User: The target is the bacterial exodeoxyribonuclease 7 small subunit: MPAKKLTFEKAVSRLEEIAEKLESGELPLEESLKIFKEGIELSRWCSQVLNQTESDIKKLVKLEGKKFKLEALDLEAEDEA

The starting antibody Fv, numbered sequentially along each chain: VH: QVQLVQSGAEVKKPGSSVKVSCKASGGSLSDYTVSWVRQAPGQGLEWMGWITPKYEWVNYAQKFQGRVIITADESSNTAYMELNSLKSEDTAVYYCAKATPNFYFGVTDDGEEVEEIWGQGTMVTVSS VL: DIVLTQTPLSLPVSLGDQASISCRSSQSLLDNNGINFLHWYLQKPGQSPKLLIYKASNRASGVPDRFSGSGSGTDFTLKISRVEAEDLGVYFCSQTFNPNSITFGAGTKLELK

In silico complex, binder last:
């Protein structure tokens, strides 16, 4: 299987695997440098995914804020009635 | 300087598949991320996906998910894009582009030089 | 998807003119590290696109200093201080803020009057 679709879950799982392998101290230097570089690139990719997710959440919070504002107006009108 | 040379033009029938190659010379693809981008005649650019040949990660634009397969062979220094179930609206020039990871992925030092180079393009015509 | 809107779509100029092209994004392209993931390309007739400006304001290698990029967040501008014949073609903006959904503007054709 040459290439796998990168997902956030797979990236985090691979980052955890890389951390364990590096912490073990059992890899040759050259292999350690290779997976460390992969880890940096995966971390950068994850960071951008989180930035986009944050942007999507801000859009949803803004929409829910509009709904909450309208609901608060309805509740205020009912209280005065 | 790394050059990207793509396979030649193809004429295909609807429902068939095409596999475009993108061979690097003068350097290794393993240090780069390779994207595939297409351009219909007289139209703009449409990103299809990318691959990291060294680490063998790939991702696809949602529009092409399930129809496109992007691969790389480090021994031949070649990336490939296969598009299945071709339709007439898939008629386009298909480009590969390689870039240093700091072009695509966000946290980079400000002084690191960005490199991006495009292949010459491959015309794929889908006609009945 | 992040929509990039370029204006104008066609920009007639005389050689030596200053030219300005706008790109507006449907969402901010500024990340938490202060990086704008907006890039500019030139596609000359019969050629593949070539990177001019990356991350809003950085000139790619070999790009003349008459090209400059500016802007942040949702509004970006490419300027050419003195248009030369080799600058003619179609200019695209592109975003990589979402690395899983890279998108391009529709293009601005820089052409002679």
């Amino acid at each position: 299987m040459p290439a796998k679709k990168l997902t956030f879950e797979k990236a985090v799982s691979r980052l955890e695997e890389i951390a364990e392998k590096l912490e073990s101290g059992e890899l040759p230097l050259e292999e350690s440098l290779k997976i460390f570089k992969e880890g940096i690139e995966l971390s950068r990719w994850c960071s951008q995914v989180l930035n986009q997710t944050e942007s999507d959440i801000k859009k949803l919070v803004k929409l829910e804020g509009k709904k909450f504002k309208l609901e608060a107006l309805d509740l205020e009108a009912e209280d005065e009635a | 300087q790394v050059q990207l040379v793509q396979s030649g033009a193809e004429v295909k029938k609807p429902g068939s598949s095409v596999k475009v190659s993108c061979k690097a010379s003068g350097g290794s693809l393993s240090d780069y991320t390779v994207s595939w981008v297409r351009q219909a005649p007289g139209q703009g650019l449409e990103w299809m996906g990318w691959i990291t040949p060294k680490y063998e990660w790939v991702n696809y634009a949602q529009k092409f998910q399930g129809r496109v397969i992007i691969t790389a062979d480090e021994s031949s220094n070649t990336a490939y894009m296969e598009l299945n179930s071709l339709k007439s609206e898939d008629t386009a020039v298909y480009y590969c582009a390689k870039a240093t990871p700091n072009f695509y992925f966000g946290v980079t030092d400000d002084g690191e030089e960005v490199e991006e180079i495009w292949g010459q393009g491959t015309m794929v015509t889908v006609s009945s | 998807d992040i929509v990039l809107t370029q204006t104008p779509l066609s920009l007639p100029v005389s050689l030596g003119d200053q030219a300005s092209i706008s790109c507006r994004s449907s969402q901010s392209l500024l990340d938490n590290n202060g990086i704008n993931f907006l890039h500019w390309y030139l596609q000359k007739p019969g050629q593949s696109p070539k990177l001019l400006i990356y991350k809003a304001s950085n000139r790619a290698s070999g790009v003349p200093d008459r090209f400059s990029g500016s802007g942040s967040g949702t509004d970006f501008t490419l300027k050419i201080s003195r248009v030369e014949a080799e600058d003619l073609g179609v200019y695209f903006c592109s975003q990589t803020f979402n690395p899983n959904s890279i998108t391009f503007g529709a293009g601005t054709k820089l052409e002679l009057k």

Advisor: All structures and binding effects discussed here are computed, not measured in a laboratory.

User: What does VH Trp57→Ile do?

Advisor: Computed binding goes down sharply. In CDR-H2, Trp57 lies against the target's Lys4, Leu6, Lys10, Arg14 and Leu42 and hydrogen-bonds to Glu38. With isoleucine, no reliable complex is predicted, probably because it offers neither the broad ring nor its hydrogen-bond donor.

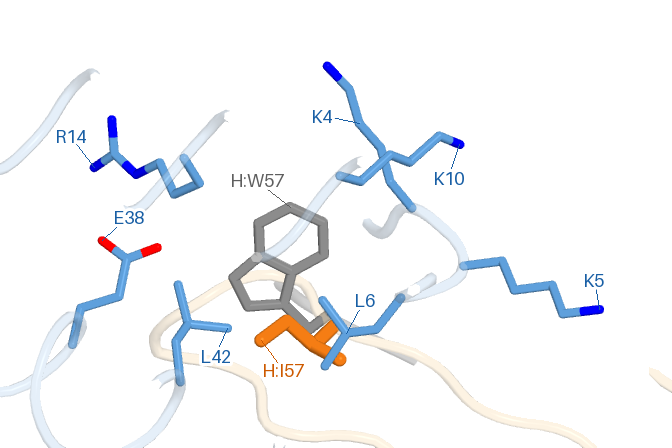
VH Trp57→Ile overlaid on the parent pose near target Leu6, Glu38 and Leu42, with the old side chain gray, the new one orange and the target blue. Throughout, dashed lines are the polar contacts of just the one model drawn; the text counts only contacts that most of the models share.

User: And VH Tyr55→His + VH Trp57→Asp + VL Phe37→His?

Advisor: The calculation strongly disfavors them. Tyr55 rests on the target's Lys37, Glu38 and Glu41 and hydrogen-bonds to the Glu38 backbone, while Phe37 in CDR-L1 covers Gln48. The variant's placement is uncertain. Aspartate could repel Glu38, though the swaps cannot be judged separately.

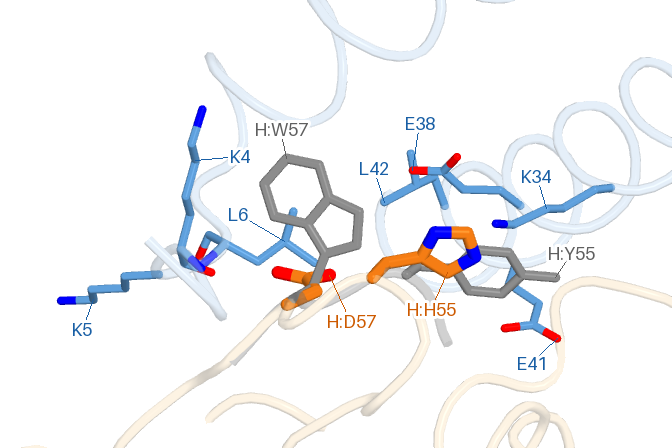
VH Trp57→Asp + VH Tyr55→His overlaid on the parent pose near target Leu6, Glu38 and Glu41.

User: What about VH Glu56→Pro + VL Pro99→Arg?

Advisor: This pair is predicted to be very harmful, leaving no dependable pose. Glu56 touches the target's Ala3 and pairs backbone to backbone with Lys4, which proline, lacking an amide hydrogen, could disrupt. In CDR-L3, a long, charged arginine may also fit poorly where Pro99 nestles against the target's Trp45 and Gln48.

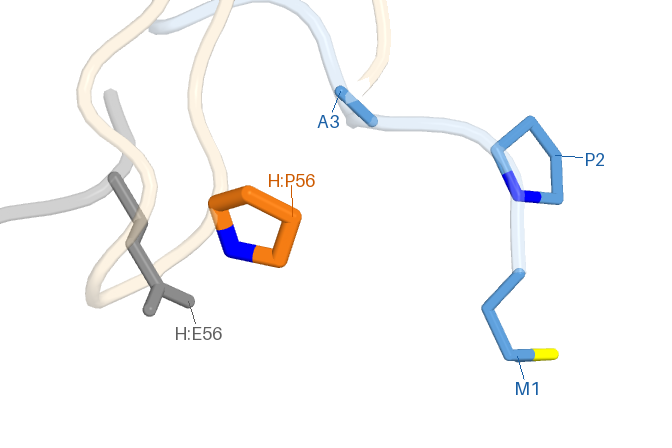
VH Glu56→Pro beside target Met1, Pro2 and Ala3.

User: How does VL Asn32→Arg fare?

Advisor: It is predicted to bind more tightly and becomes the parent sequence. Both side chains hydrogen-bond from CDR-L1 to the target's Asn51, so that contact doesn't explain the gain. Arginine's positive charge may suit the target's nearby Glu54.

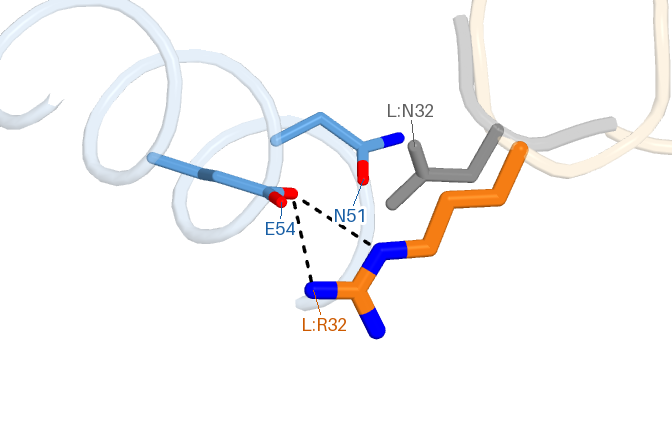
VL Asn32→Arg with target Asn51 and Glu54.

User: Next, VH Trp57→Met + VL Phe37→Tyr + VL Pro99→Ser?

Advisor: These are expected to hurt badly, and no convincing complex emerges. They alter the residues covering the target's Leu6, Leu42, Trp45 and Gln48. Losing Trp57 may be enough, since flexible methionine cannot reproduce its flat face or its bond to Glu38.

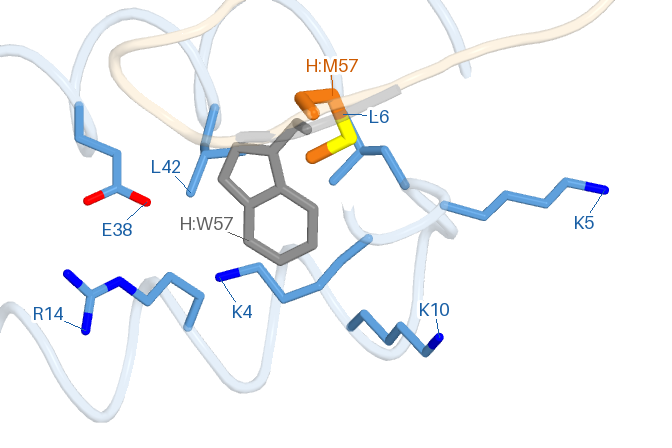
VH Trp57→Met overlaid on the parent pose near target Leu6, Glu38 and Leu42.

User: What happens with VH Lys54→Leu + VH Val58→Thr + VL Arg32→Met?

Advisor: Computed binding falls steeply. In the parent, Lys54 touches the target's Lys34, while Val58 lies along Ala3 to Lys5 and pairs with the Lys4 and Leu6 backbone. Threonine makes that spot more polar, and methionine cannot replace Arg32's hydrogen bond to Asn51. Without a trustworthy pose, the cause stays open.

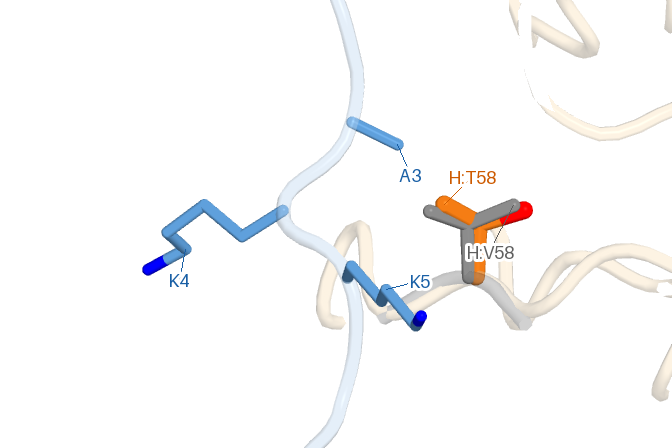
VH Val58→Thr beside target Ala3, Lys4 and Lys5.

User: And VH Tyr55→Lys + VH Trp57→Gln?

Advisor: The variant is predicted to bind far more weakly and has no settled placement. Tyr55, now against the target's Lys34 and Glu38, goes along with Trp57. Flexible polar chains seem poor substitutes for these rings, even though lysine complements Glu38's charge.

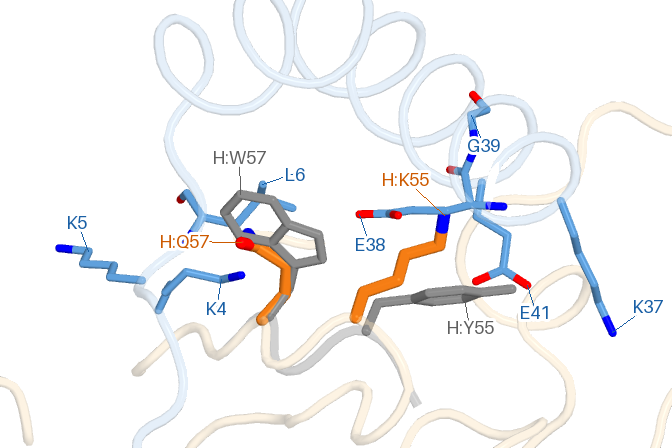
VH Trp57→Gln + VH Tyr55→Lys overlaid on the parent pose near target Leu6, Lys37 and Glu38.

User: What does VH Pro101→His + VL Asp31→Asn give?

Advisor: The calculation favors the pair, which enters the parent sequence. In CDR-L1, Asp31 only grazes the target's Asn51, whereas Asn31 hydrogen-bonds to Gln48, perhaps because its amide can donate as well as accept. In CDR-H3, His101 has less contact with Glu41 than proline does.

VH Trp57 also gains contact with Lys5, and VL Pro99 with Val49, although other hydrogen bonds to Gln48 and Trp45 disappear. Neither swap can take sole credit.

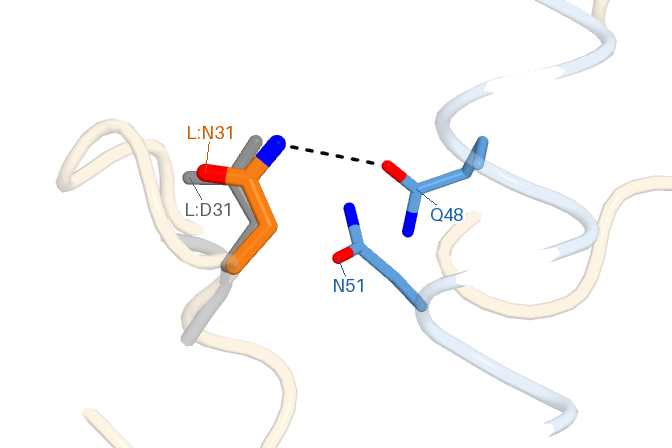
VL Asp31→Asn with target Gln48 and Asn51.

User: How about VH Ile51→Val + VH Phe105→Leu + VL Phe97→Leu?

Advisor: They are predicted to do considerable harm. Val51 scarcely reaches the target's Ala3, which Ile51 contacts. Leu97 keeps Phe97's backbone bond to Gln48 but loses its packing against Asn51 and Gln52. Leu105 merely brushes Trp45, though Phe105 has no stable contact in this parent. VL Gln27 also lets go of Lys59. The smaller side chains probably leave the interface underfilled.

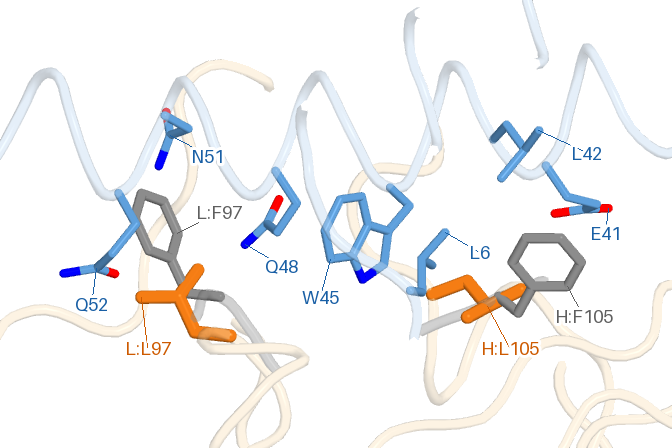
VL Phe97→Leu + VH Phe105→Leu near target Trp45, Gln48, Asn51 and Gln52.

User: And VH Gly106→Met + VL Asn31→His + VL Phe97→Gln?

Advisor: Computed binding drops a long way. Met106 gains contact with the target's Arg44, but His31 trades the Gln48 hydrogen bond for contact with Asn51. Gln97 retains only the backbone bond to Gln48, and VL Gln27 again loses Lys59. Those losses plausibly outweigh the new packing.

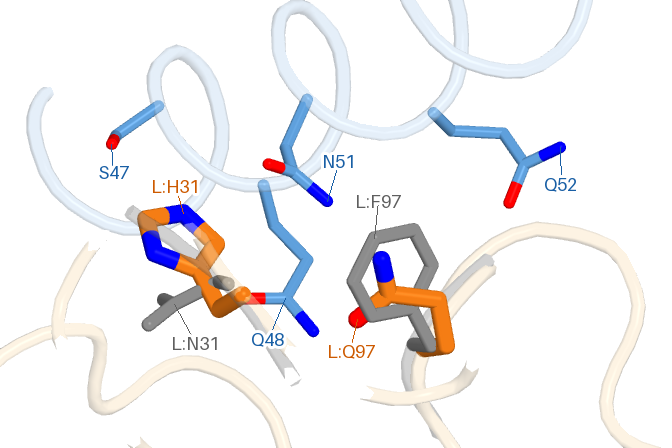
VL Phe97→Gln + VL Asn31→His near target Gln48, Asn51 and Gln52.

User: What about VL Thr96→Leu?

Advisor: It is predicted to be harmless but no help, so the parent sequence stays. Thr96 in CDR-L3 only skims the target's Gln48, and leucine makes no lasting contact, so little seems at stake.

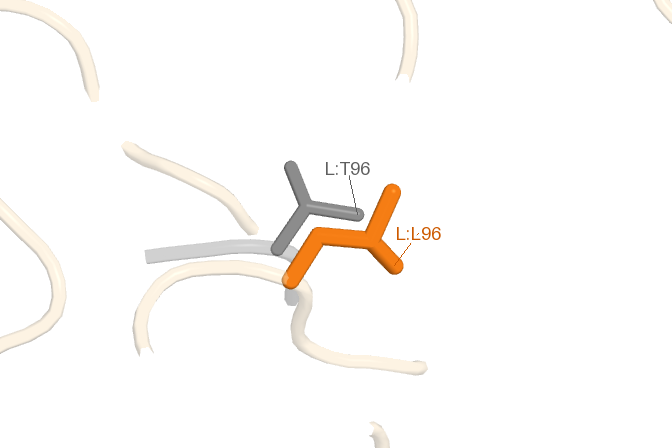
VL Thr96→Leu, with no target residue close enough to draw.

User: And VH Glu116→Gly?

Advisor: Computed binding hardly moves, and the swap is not kept. Neither residue at this CDR-H3 position engages the target steadily. Elsewhere, VH Phe103 gains contact with Trp45 while VL Asn31 loses its bond to Gln48, changes that may offset each other.

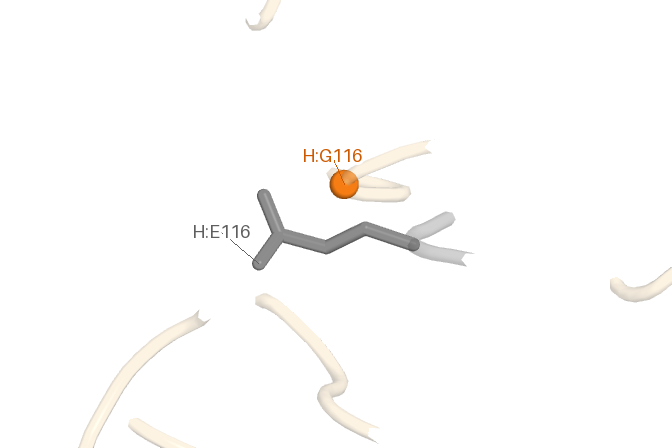
VH Glu116→Gly, with no target residue within drawing range.

User: What comes of VH Ile51→Leu + VH Asp109→Leu?

Advisor: This round is strongly disfavored by the calculation. Leu51, branched differently from isoleucine, nearly loses the target's Ala3. In CDR-H3, Asp109 forms a salt bridge with the target's Arg44, which uncharged leucine cannot do. VL Pro99 also slips off Val49. Either swap could be responsible.

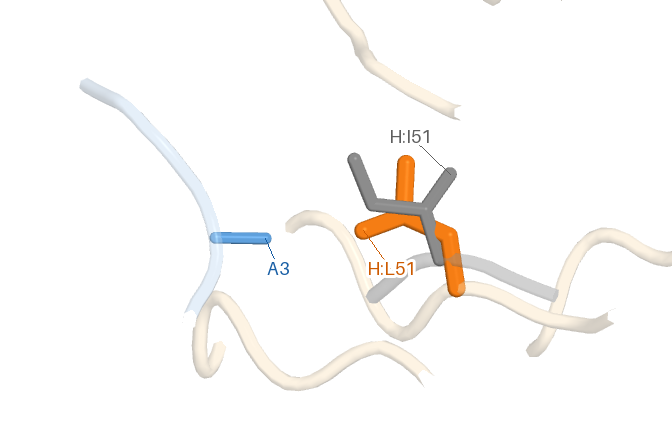
VH Ile51→Leu beside target Ala3.

User: Now VH Lys54→Ile + VH Glu56→Lys + VH Val58→Trp?

Advisor: Computed binding goes up, and all three join the parent sequence. Ile54 keeps the contact with the target's Lys34 without bringing a like charge to it. Lys56 preserves the Ala3 contact and backbone pairing with Lys4. Trp58 retains valine's backbone bonds, adds packing against Lys4 and hydrogen-bonds to the Ala3 backbone. Fuller coverage of this strand and less repulsion could both contribute.

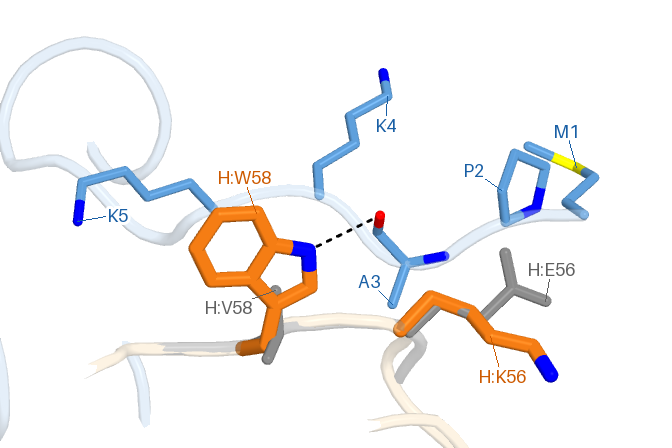
VH Val58→Trp + VH Glu56→Lys along target Met1 to Lys5.

User: What about VH Trp57→Gln + VH His101→Lys + VL Arg32→Ala?

Advisor: The prediction is much weaker binding, with no credible pose. In this parent, His101 rests on the target's Glu41 and Arg32 forms a salt bridge with Glu54. Alanine cannot make that bridge, and losing Trp57 is again a likely contributor.

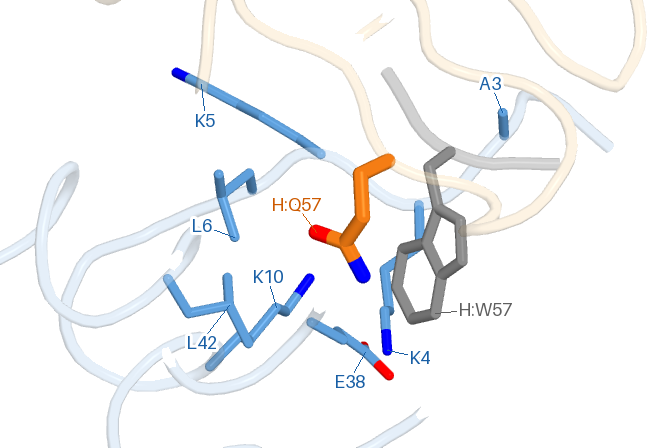
VH Trp57→Gln near target Lys4, Leu6, Glu38 and Leu42.

User: And VH Trp58→Val + VL Arg32→Asn + VL Phe97→Tyr?

Advisor: Together they are expected to hurt substantially. Val58 keeps the backbone pairing but loses the target's Lys5 and the hydrogen bond to Ala3. Asn32 hydrogen-bonds to Asn51 and Glu54 in place of the salt bridge, and Tyr97 holds Gln52 but no longer covers Asn51. The result fits a preference for Trp58 and Arg32, though tyrosine may share the blame.

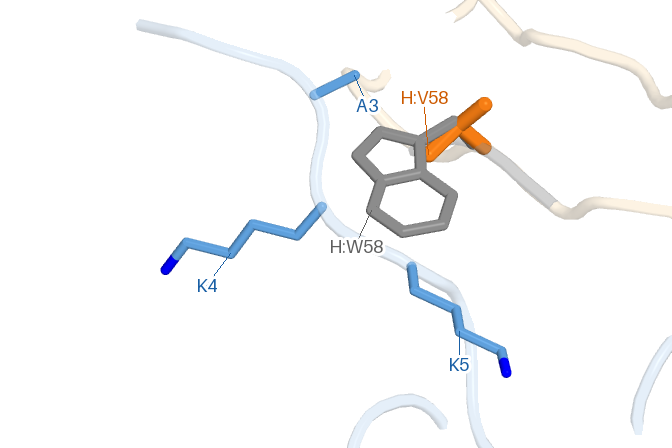
VH Trp58→Val beside target Ala3, Lys4 and Lys5.

User: How does VH Gly106→Ala do?

Advisor: Computed binding is essentially unchanged, so glycine stays. Gly106 just brushes the target's Arg44, and alanine has no persistent contact. CDR-H3 seems to rearrange at little cost: Tyr104 replaces Phe105 against Trp45, and His101 leaves Glu41.

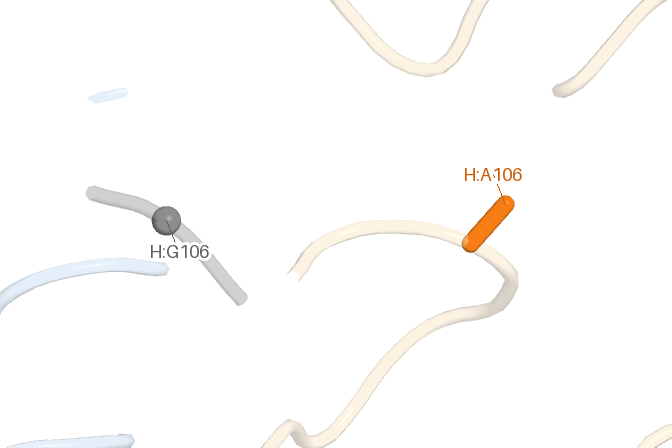
VH Gly106→Ala, with the old binder overlaid on the new pose and no target residue close enough to draw.

User: And VH Tyr55→Leu + VH Asp109→Asn?

Advisor: The calculation weighs heavily against them and finds no reliable complex. Tyr55 lies against the target's Glu38 and hydrogen-bonds to its backbone, while Asp109 now only grazes Arg44. The lost tyrosine is the likelier cause, although the lost charge may matter too.

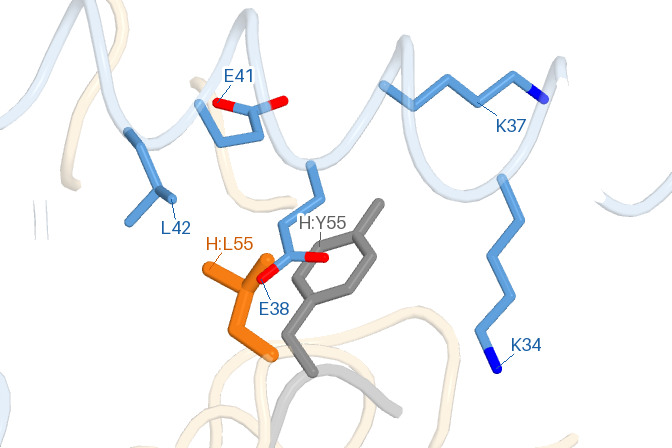
VH Tyr55→Leu overlaid on the parent pose near target Lys34, Glu38 and Glu41.

User: Which design comes out best?

Advisor: The one carrying VH Lys54→Ile + VH Glu56→Lys + VH Val58→Trp + VH Pro101→His + VL Asp31→Asn + VL Asn32→Arg. It is predicted to bind far more tightly than the start, with a confidently modelled interface.

Its sequence is: VH: QVQLVQSGAEVKKPGSSVKVSCKASGGSLSDYTVSWVRQAPGQGLEWMGWITPIYKWWNYAQKFQGRVIITADESSNTAYMELNSLKSEDTAVYYCAKATHNFYFGVTDDGEEVEEIWGQGTMVTVSS VL: DIVLTQTPLSLPVSLGDQASISCRSSQSLLNRNGINFLHWYLQKPGQSPKLLIYKASNRASGVPDRFSGSGSGTDFTLKISRVEAEDLGVYFCSQTFNPNSITFGAGTKLELK

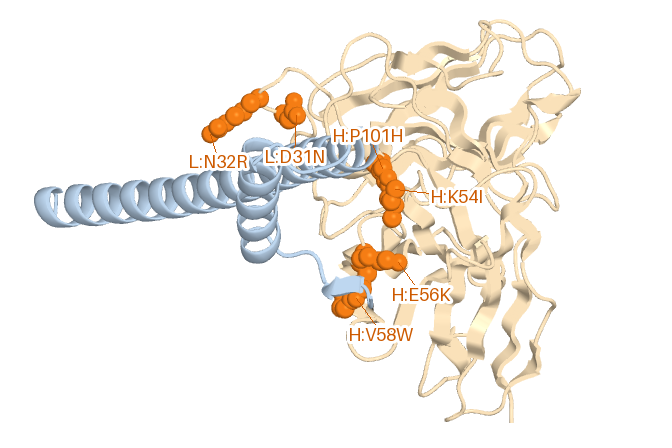
The whole final complex, with the target pale blue, the binder pale orange and side chains that differ from the start as orange spheres.

User: So what does this target want from a binder?

Advisor: The predictions favor a CDR-H2 that pairs with the target's N-terminal strand. VH Trp57 has the clearest support, spanning Leu6 and Leu42 while bonding to Glu38. Around it they favor Tyr55 against Glu38, a large ring at 58 over Ala3 to Lys5, and an uncharged residue at 54 facing Lys34, though these are only tested in combinations.

Along the target's helix, they favor positive VL Arg32 near Glu54, an amide at VL 31 for Gln48, VL Phe97 over Asn51 and Gln52, and compact VL Pro99 against Trp45. Target Arg44 appears to suit an acidic CDR-H3 partner, VH Glu112 in the best design.

Above all, the predictions argue against replacing VH Trp57. More tentatively, they discourage proline at VH 56, changing VH Ile51 or Tyr55, and removing VL Phe97 or Arg32. The swaps tried alone at VL 96, VH 106 and VH 116, which have little target contact, are tolerated but bring no predicted gain.